The target is adenosylmethionine decarboxylase from Gammaproteobacteria.

Target sequence: MSSMGRHLIIECRGGQARLSERELETLLVAAAEGGGATILRTFFHSFGLGKGITGVVLLAESHITVHTWPECDYAAFDLFMCGDSRPEKAAEIITTACPDAVTSIRIISRERPEGVQENALRSCFSADASMNEEQPIGSPR

Starting binder: GKEYELILGLKDKPRVITITFDPSDPELIDVMIDLVEDFLAANPGFSDDERDRLLEQVKQDIEEDDGEAYYLLPIQ

A model of the two together, with the target as the first chain:
């Protein structure tokens, strides 16, 4: 199968950092629905006036998380969505919520073919440990 | 892995988006293209032809050896 899902690491400098707890929940619910995800539960915590908010939206397709630093005008979002969901649509909703935000998005495949294959090979190599001795770095297999 | 950094800004607006991804992964290229299309759709000053030309240029620049590109897009 292809990737387990796409992970979008989103950083916003702008108004997303100053959203209230209710506004953040509304935004992330809209983002999840826009991405085609099914919401299971939400949980948000405010650290106090001007101190920031942390939150999570649990999805059947994985999750969205947020943490804000209004004192730094900075908000960090983490979108992990699998299946037929559209995380790029969720990211659009989040990043366009505040018109003057400067945003950064890092796109990561959660399936790591090299890492998954290496872990499976290391399991096999643990059973075949005699084959690993004296192999130079970069040797073909 | 490898990283490619695509930076899009709108002329005379503070809106900037930076997209970082592994250019050897076709699924991530597709996600990046969708993000660029959505960013451009938020700017009514672009025709469909201008959007298509930008996307084609982005695809060509990714095939080059450089690991980054910066585009300052017209506004209005």
């Amino acid at each position: 199968m292809s990737s387990m899902g796409r992970h979008l690491i989103i950083e916003c400098r702008g108004g997303q950092a100053r959203l209230s707890e209710r506004e953040l929940e509304t935004l992330l619910v809209a983002a999840a629905e826009g991405g085609g995800a099914t919401i299971l539960r939400t949980f948000f915590h405010s650290f106090g006036l001007g101190k920031g908010i942390t939150g999570v939206v649990l999805l059947a397709e994985s999750h969205i998380t947020v943490h804000t630093w209004p004192e730094c005008d900075y908000a960090a979002f983490d979108l992990f969505m699998c299946g037929d969901s559209r995380p790029e649509k969720a990211a659009e909703i989040i990043t366009t919520a505040c018109p003057d935000a400067v945003t950064s998005i890092r796109i990561i495949s959660r399936e790591r073919p090299e890492g998954v294959q290496e872990n499976a090979l290391r399991s096999c190599f643990s059973a075949d440990a005699s084959m690993n001795e004296e192999q130079p770095i970069g040797s073909p297999r | 892995g490898k990283e490619y950094e695509l930076i899009l800004g709108l002329k005379d607006k503070p809106r900037v988006i930076t997209i970082t991804f592994d250019p050897s992964d076709p699924e991530l290229i597709d996600v990046m293209i969708d993000l660029v299309e959505d960013f451009l759709a938020a700017n009514p000053g672009f025709s469909d032809d201008e959007r298509d030309r930008l996307l084609e240029q982005v695809k060509q620049d990714i095939e080059e050896d450089d690991g980054e590109a910066y585009y300052l897009l017209p506004i209005q």

All the structures and outcomes here are computed predictions, and none has been measured in an experiment.

Is predicted binding diminished in the I19L, D34Y variant? Yes, greatly. In the starting binder, Ile19 on the second strand rests against the target's Ile107, while Asp34 on the first helix sits beside the like-charged Glu88. The variant cannot be placed reliably on the target, and neither change can be blamed alone.

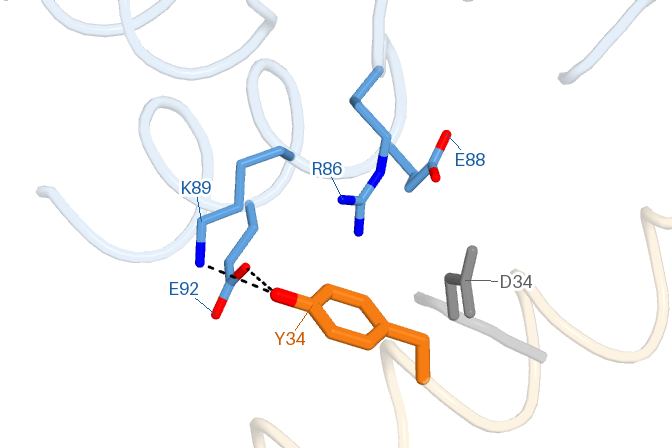
D34Y near the target's Arg86, Glu88, Lys89 and Glu92, with the old side chain gray, the new one orange and target residues blue. Each close-up shows one of several predicted models, with close polar atoms joined by dashes; the description keeps to bonds found in a majority of the models.

Is complex formation predicted to be favoured or disfavoured by R15T? Neither. In a binder loop, Arg15 leans on the target's Thr96, whereas threonine hydrogen-bonds to the backbone of the target's Pro99. One contact seems to stand in for the other, and the starting sequence remains the working design.

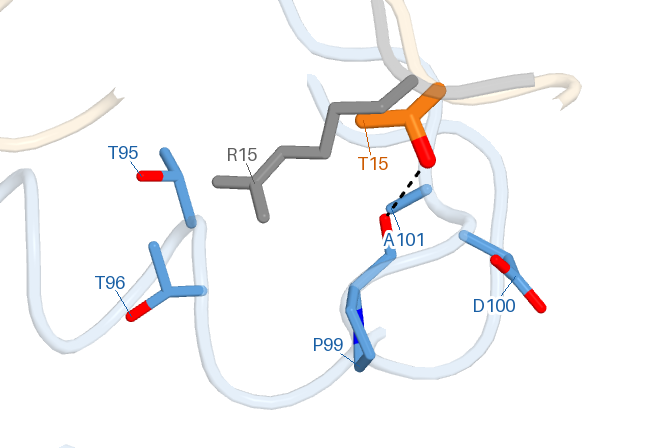
R15T beside the target's Thr96 and Pro99.

Is the I19M variant predicted to bind worse than the working design? Yes, far worse, with no dependable bound structure. Methionine is hydrophobic too, but longer, unbranched and more flexible, so the fit against the target's Ile107 probably depends on isoleucine's shape.

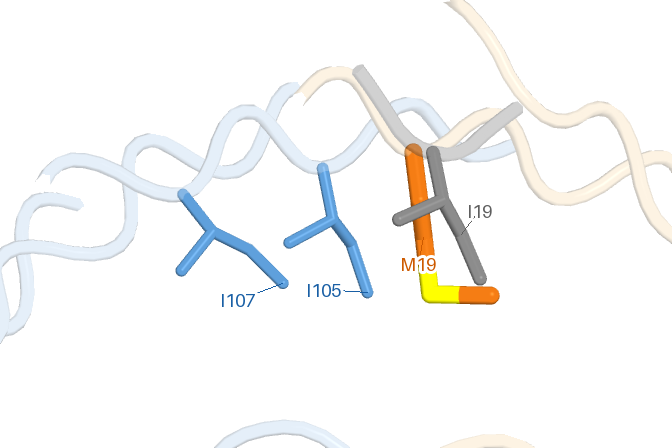
I19M with the target's Ile105 and Ile107.

True or false: are the R15I variant and the working design expected to bind about equally? False; the variant is far worse. The change puts a hydrophobic side chain in the loop by the target's Thr96, and no convincing complex emerges. Since the similarly branched threonine is tolerated, this position may prefer a polar group.

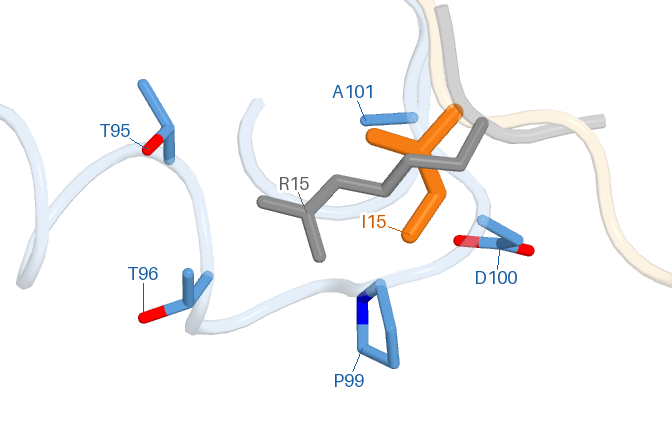
R15I near the target's Thr96 and Pro99.

Does the L28F variant show diminished binding in the prediction? Yes, sharply. Leu28, on the binder's first helix, lies against the target's Ile107, Ile108 and Ser109. With phenylalanine the binder's placement becomes uncertain, perhaps because the rigid ring is too bulky for the space.

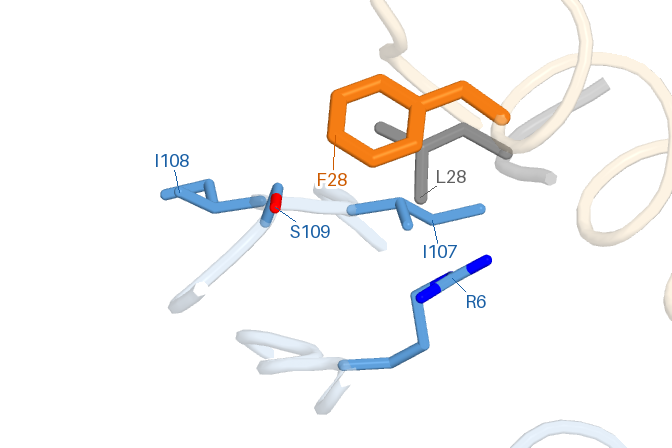
L28F next to the target's Ile107, Ile108 and Ser109.

Does L28Q favour or disfavour the modelled complex? It favours it. Glutamine keeps leucine's contact with the target's Ile107, gives up Ile108 and hydrogen-bonds to Ser109, as the binder's Glu27 now does too. A slender side chain with a polar tip seems to suit this boundary between hydrophobic and polar surface. L28Q joins the working design.

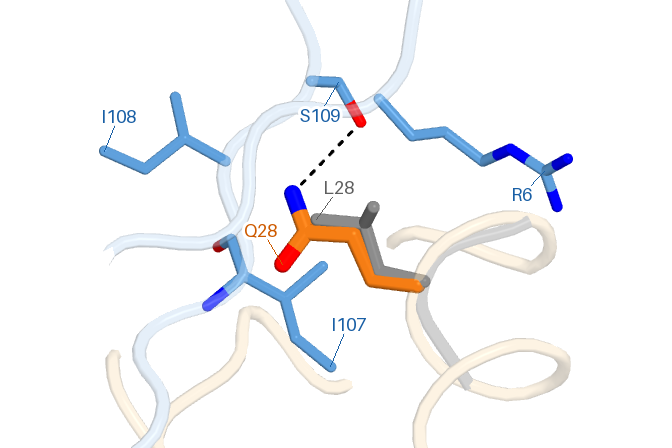
L28Q with the target's Ile107 and Ser109.

Is the E27R, M32L variant a worse predicted binder than the working design? No, they're comparable, so neither change is kept. On the binder's first helix, Glu27 hydrogen-bonds to the target's Ser3 and Ser109 and touches Arg6. Arginine instead bonds to the backbone of the target's Arg110, but approaches the like charge of Arg112. Leu32 meets the target's Ile107, which Met32 only grazes. Gains and losses may cancel.

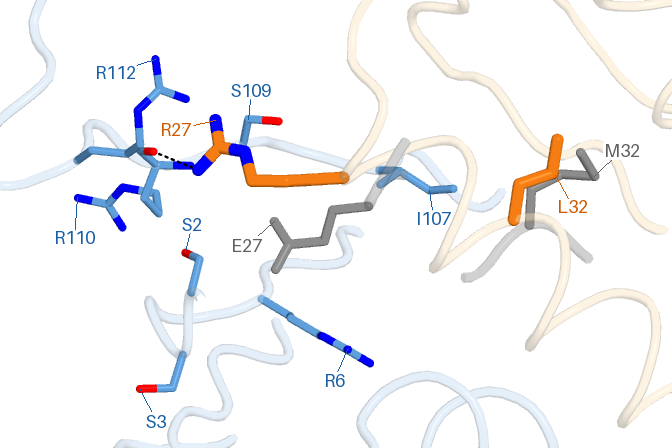
E27R and M32L among the target's Ser3, Arg6, Ile107, Ser109, Arg110 and Arg112.

Suppose we claim that the R15L, D38W variant matches the working design in predicted binding. Is that true? No, it binds worse. The binder's Asp38, on the first helix, forms a salt bridge with the target's Lys89 but lies near the negative Glu92. Tryptophan trades that bridge for a hydrogen bond to Glu92 and contact with Thr95, and the binder shifts position. Leu15, like the arginine it replaces, hardly reaches the target. Either change could be responsible.

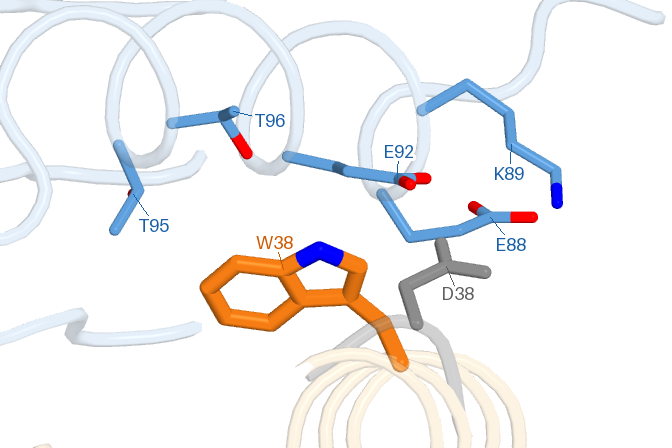
D38W with the target's Lys89, Glu92 and Thr95.

Is computed binding diminished in the F21R variant? No, it is about the same. Phe21, on the binder's second strand, rests on the target's Ile107, which arginine merely brushes. The binder's Gln28 gains a hydrogen bond to that residue's backbone, possibly compensating. The ring looks dispensable, but the change is not adopted.

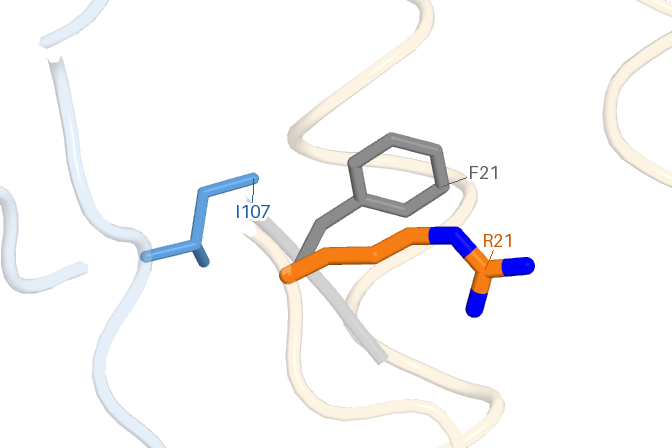
F21R beside the target's Ile107.

Do E3L and T20E together favour or disfavour the predicted complex? Neither, and both are set aside. Leucine in the binder's opening loop loses Glu3's salt bridge to the target's Arg106. On the second strand, Glu20 lies against Arg106 just as threonine does and retains the backbone hydrogen bonds to the target's Ile105 and Ile107.

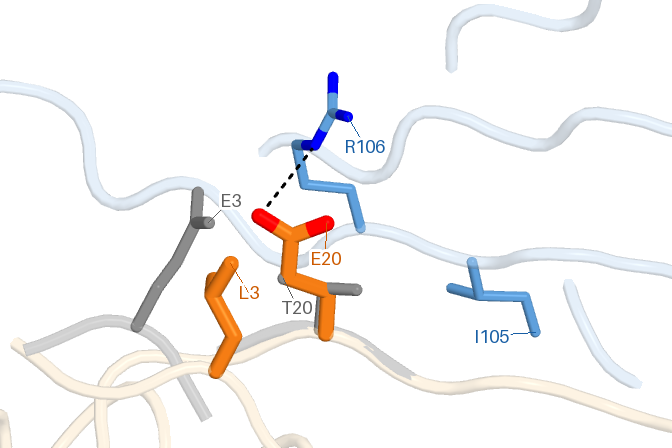
T20E and E3L with the target's Ile105 and Arg106.

Is the variant with T20E alone expected to bind worse than the working design? No, they're again comparable, and Thr20 stays. The strand pairing survives, as it can when the hydrogen bonds come from the backbone. Glu20 makes no salt bridge with the target's Arg106, and the binder's Glu3 loses its own, so the added charge brings no evident benefit.

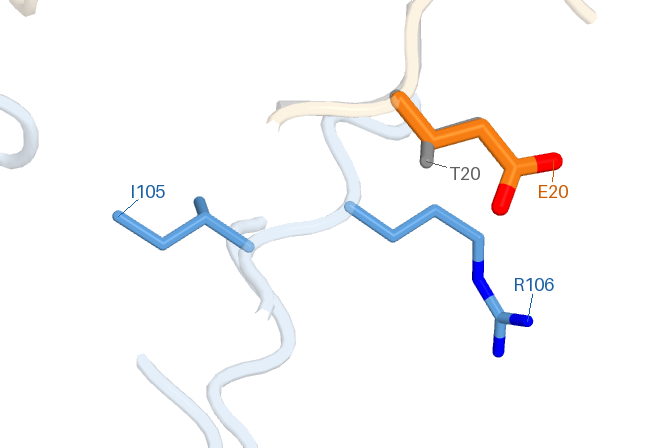
T20E alongside the target's Ile105 and Arg106.

True or false: do the D38T, L72D variant and the working design bind about equally in the prediction? False; the variant binds better. Thr38 gives up the salt bridge to the target's Lys89 but sits against Glu88 and Glu92 without bringing a negative charge. The binder's Phe39 also gains contact with the target's Glu92 and Ile105. Position 72, on the binder's third strand, has no lasting target contact before or after. Relief of repulsion is a plausible explanation, although neither change is tested alone. Both are carried forward.

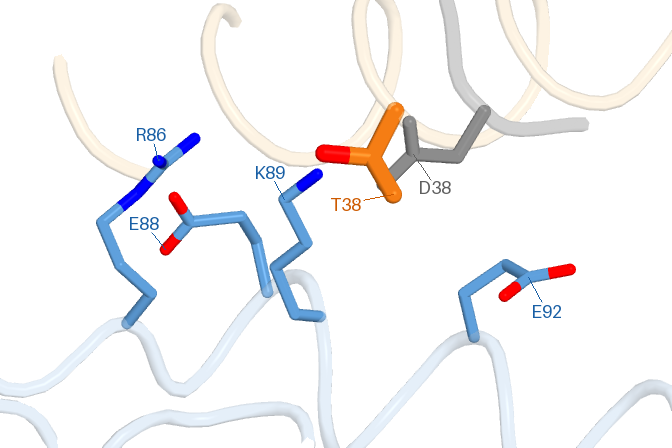
D38T with the target's Glu88, Lys89 and Glu92.

Does the I19A variant have diminished predicted binding? Yes, by a wide margin. Alanine loses isoleucine's contact with the target's Ile107 and only skims Ile105, while the binder's Leu35 also loses touch with Ile107. With methionine failing too, the site appears to need both the bulk and the shape of isoleucine.

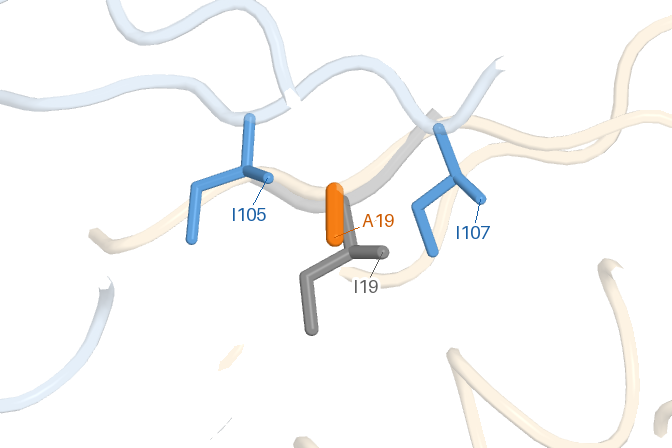
I19A facing the target's Ile105 and Ile107.

Is the modelled complex favoured or disfavoured by M32L on its own? Neither, so Met32 stays. Leucine again makes fuller contact than methionine with the target's Ile107, and the binder's Leu35 reaches the target's Leu8. Ile107 already has several partners, which may be why another adds so little.

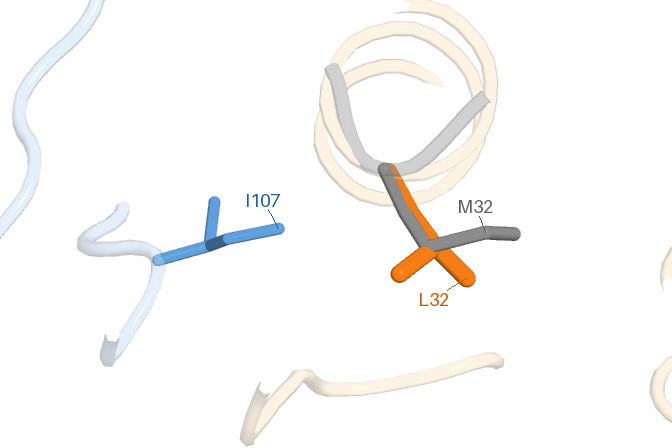
M32L near the target's Ile107.

Is the Q28R variant predicted to be worse at binding than the working design? Yes, much worse. Glutamine touches the target's Ile107 and bonds to Ser109, but with arginine no trustworthy arrangement is found. Arginine and phenylalanine are both larger than leucine or glutamine, suggesting a size limit here, and the positive charge may also hurt.

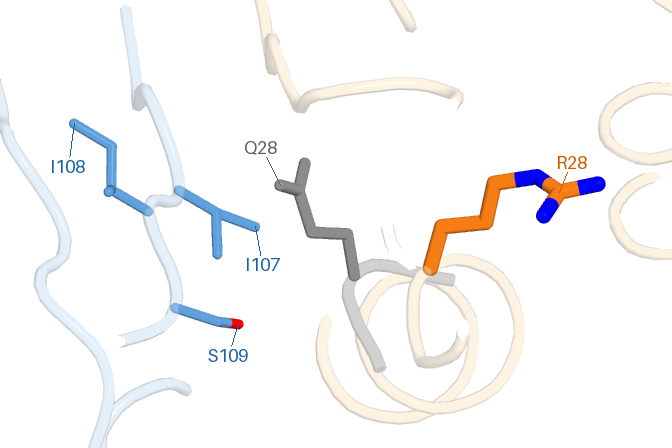
Q28R by the target's Ile107, Ile108 and Ser109.

The claim is that the L35Y variant and the working design have about equal predicted binding. True or false? False; the variant binds far better. Leu35, on the binder's first helix, contacts the target's Ile105 and Glu88. Tyrosine keeps Ile105, extends to Ala91 and Glu92 on the target's helix, and hydrogen-bonds to Thr95. The ring probably fills the space between the target's helix and strand while the hydroxyl anchors it. The binder's Ile19 also gains contact with the target's Ile105, and Val31 with Leu8, though Gln28 loses its bond to Ser109. L35Y enters the working design.

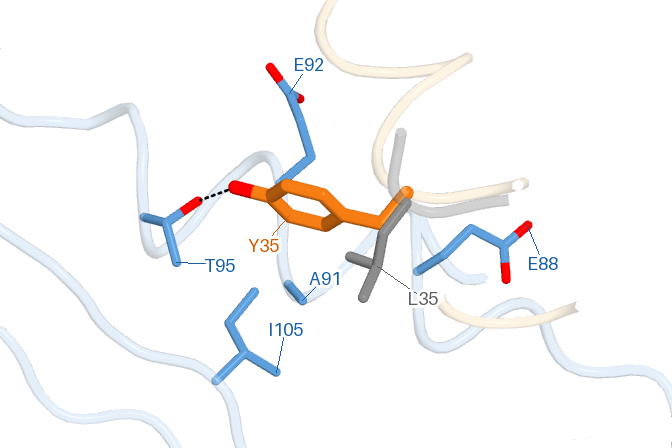
L35Y, with the old binder laid onto the new pose, among the target's Glu88, Ala91, Glu92, Thr95 and Ile105.

Is binding expected to be diminished in the V31A variant? Yes, it is. Val31, a turn from Tyr35 on the binder's helix, nestles against the target's Leu8 and Ile107. Alanine keeps Ile107 and touches Glu88 but loses Leu8. The binder's Glu27 gains a salt bridge to the target's Arg6, and Gln28 regains its bond to Ser109, yet these apparently cannot replace the lost hydrophobic contact. Val31 stays.

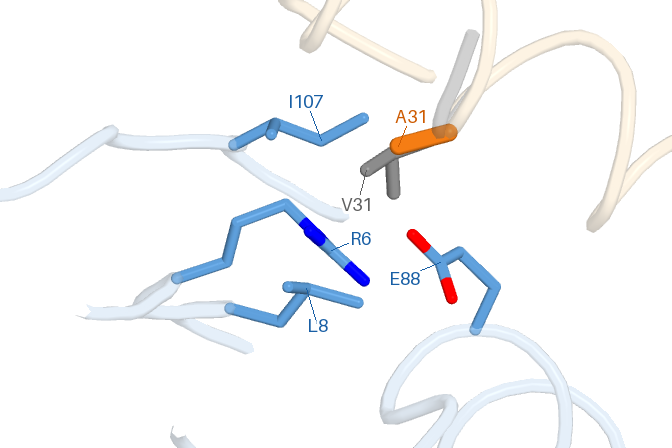
V31A with the target's Leu8, Glu88 and Ile107.

Is predicted complex formation favoured or disfavoured by P14R? Neither. The binder's loop residue Pro14 has no persistent target contact in the working design, and arginine just grazes the target's Val102. The neighbouring Arg15 gains a hydrogen bond to the backbone of the target's Thr95, to no clear advantage, and the change is left out.

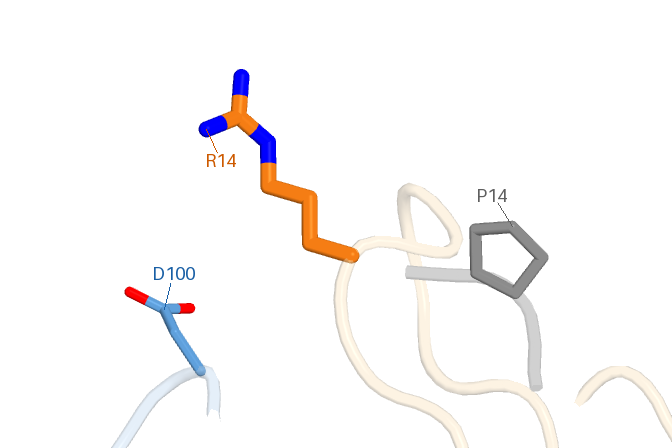
P14R near the target's Asp100, with the old binder laid onto the new pose.

The best design overall carries L28Q, L35Y, D38T and L72D. It is predicted to bind far better than the starting binder, with a confidently modelled interface.

Final binder: GKEYELILGLKDKPRVITITFDPSDPEQIDVMIDYVETFLAANPGFSDDERDRLLEQVKQDIEEDDGEAYYDLPIQ

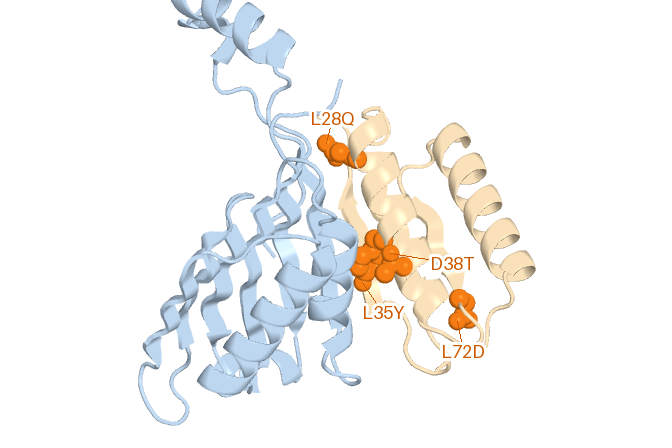
The final complex, with the target pale blue, the binder pale orange and the side chains that differ from the start as orange spheres.

The predictions favour a binder that pairs a strand, through the backbones of Val16, Thr18 and Thr20, with the target's Thr103, Ile105 and Ile107, and covers the adjoining hydrophobic patch with a helix. On the binder, the key side chains are isoleucine at 19 against the target's Ile105 and Ile107, valine at 31 against Leu8 and Ile107, and tyrosine at 35 reaching Ala91 and Thr95. Binder position 28 does best with a medium-sized polar residue, and 38 may prefer a small neutral one beside the target's Glu92. Positions 14, 20, 21 and 32 tolerate the replacements tried, without gain. The things to avoid are shrinking or reshaping Ile19, trimming Val31, putting a large side chain at 28 and, probably, making position 15 hydrophobic.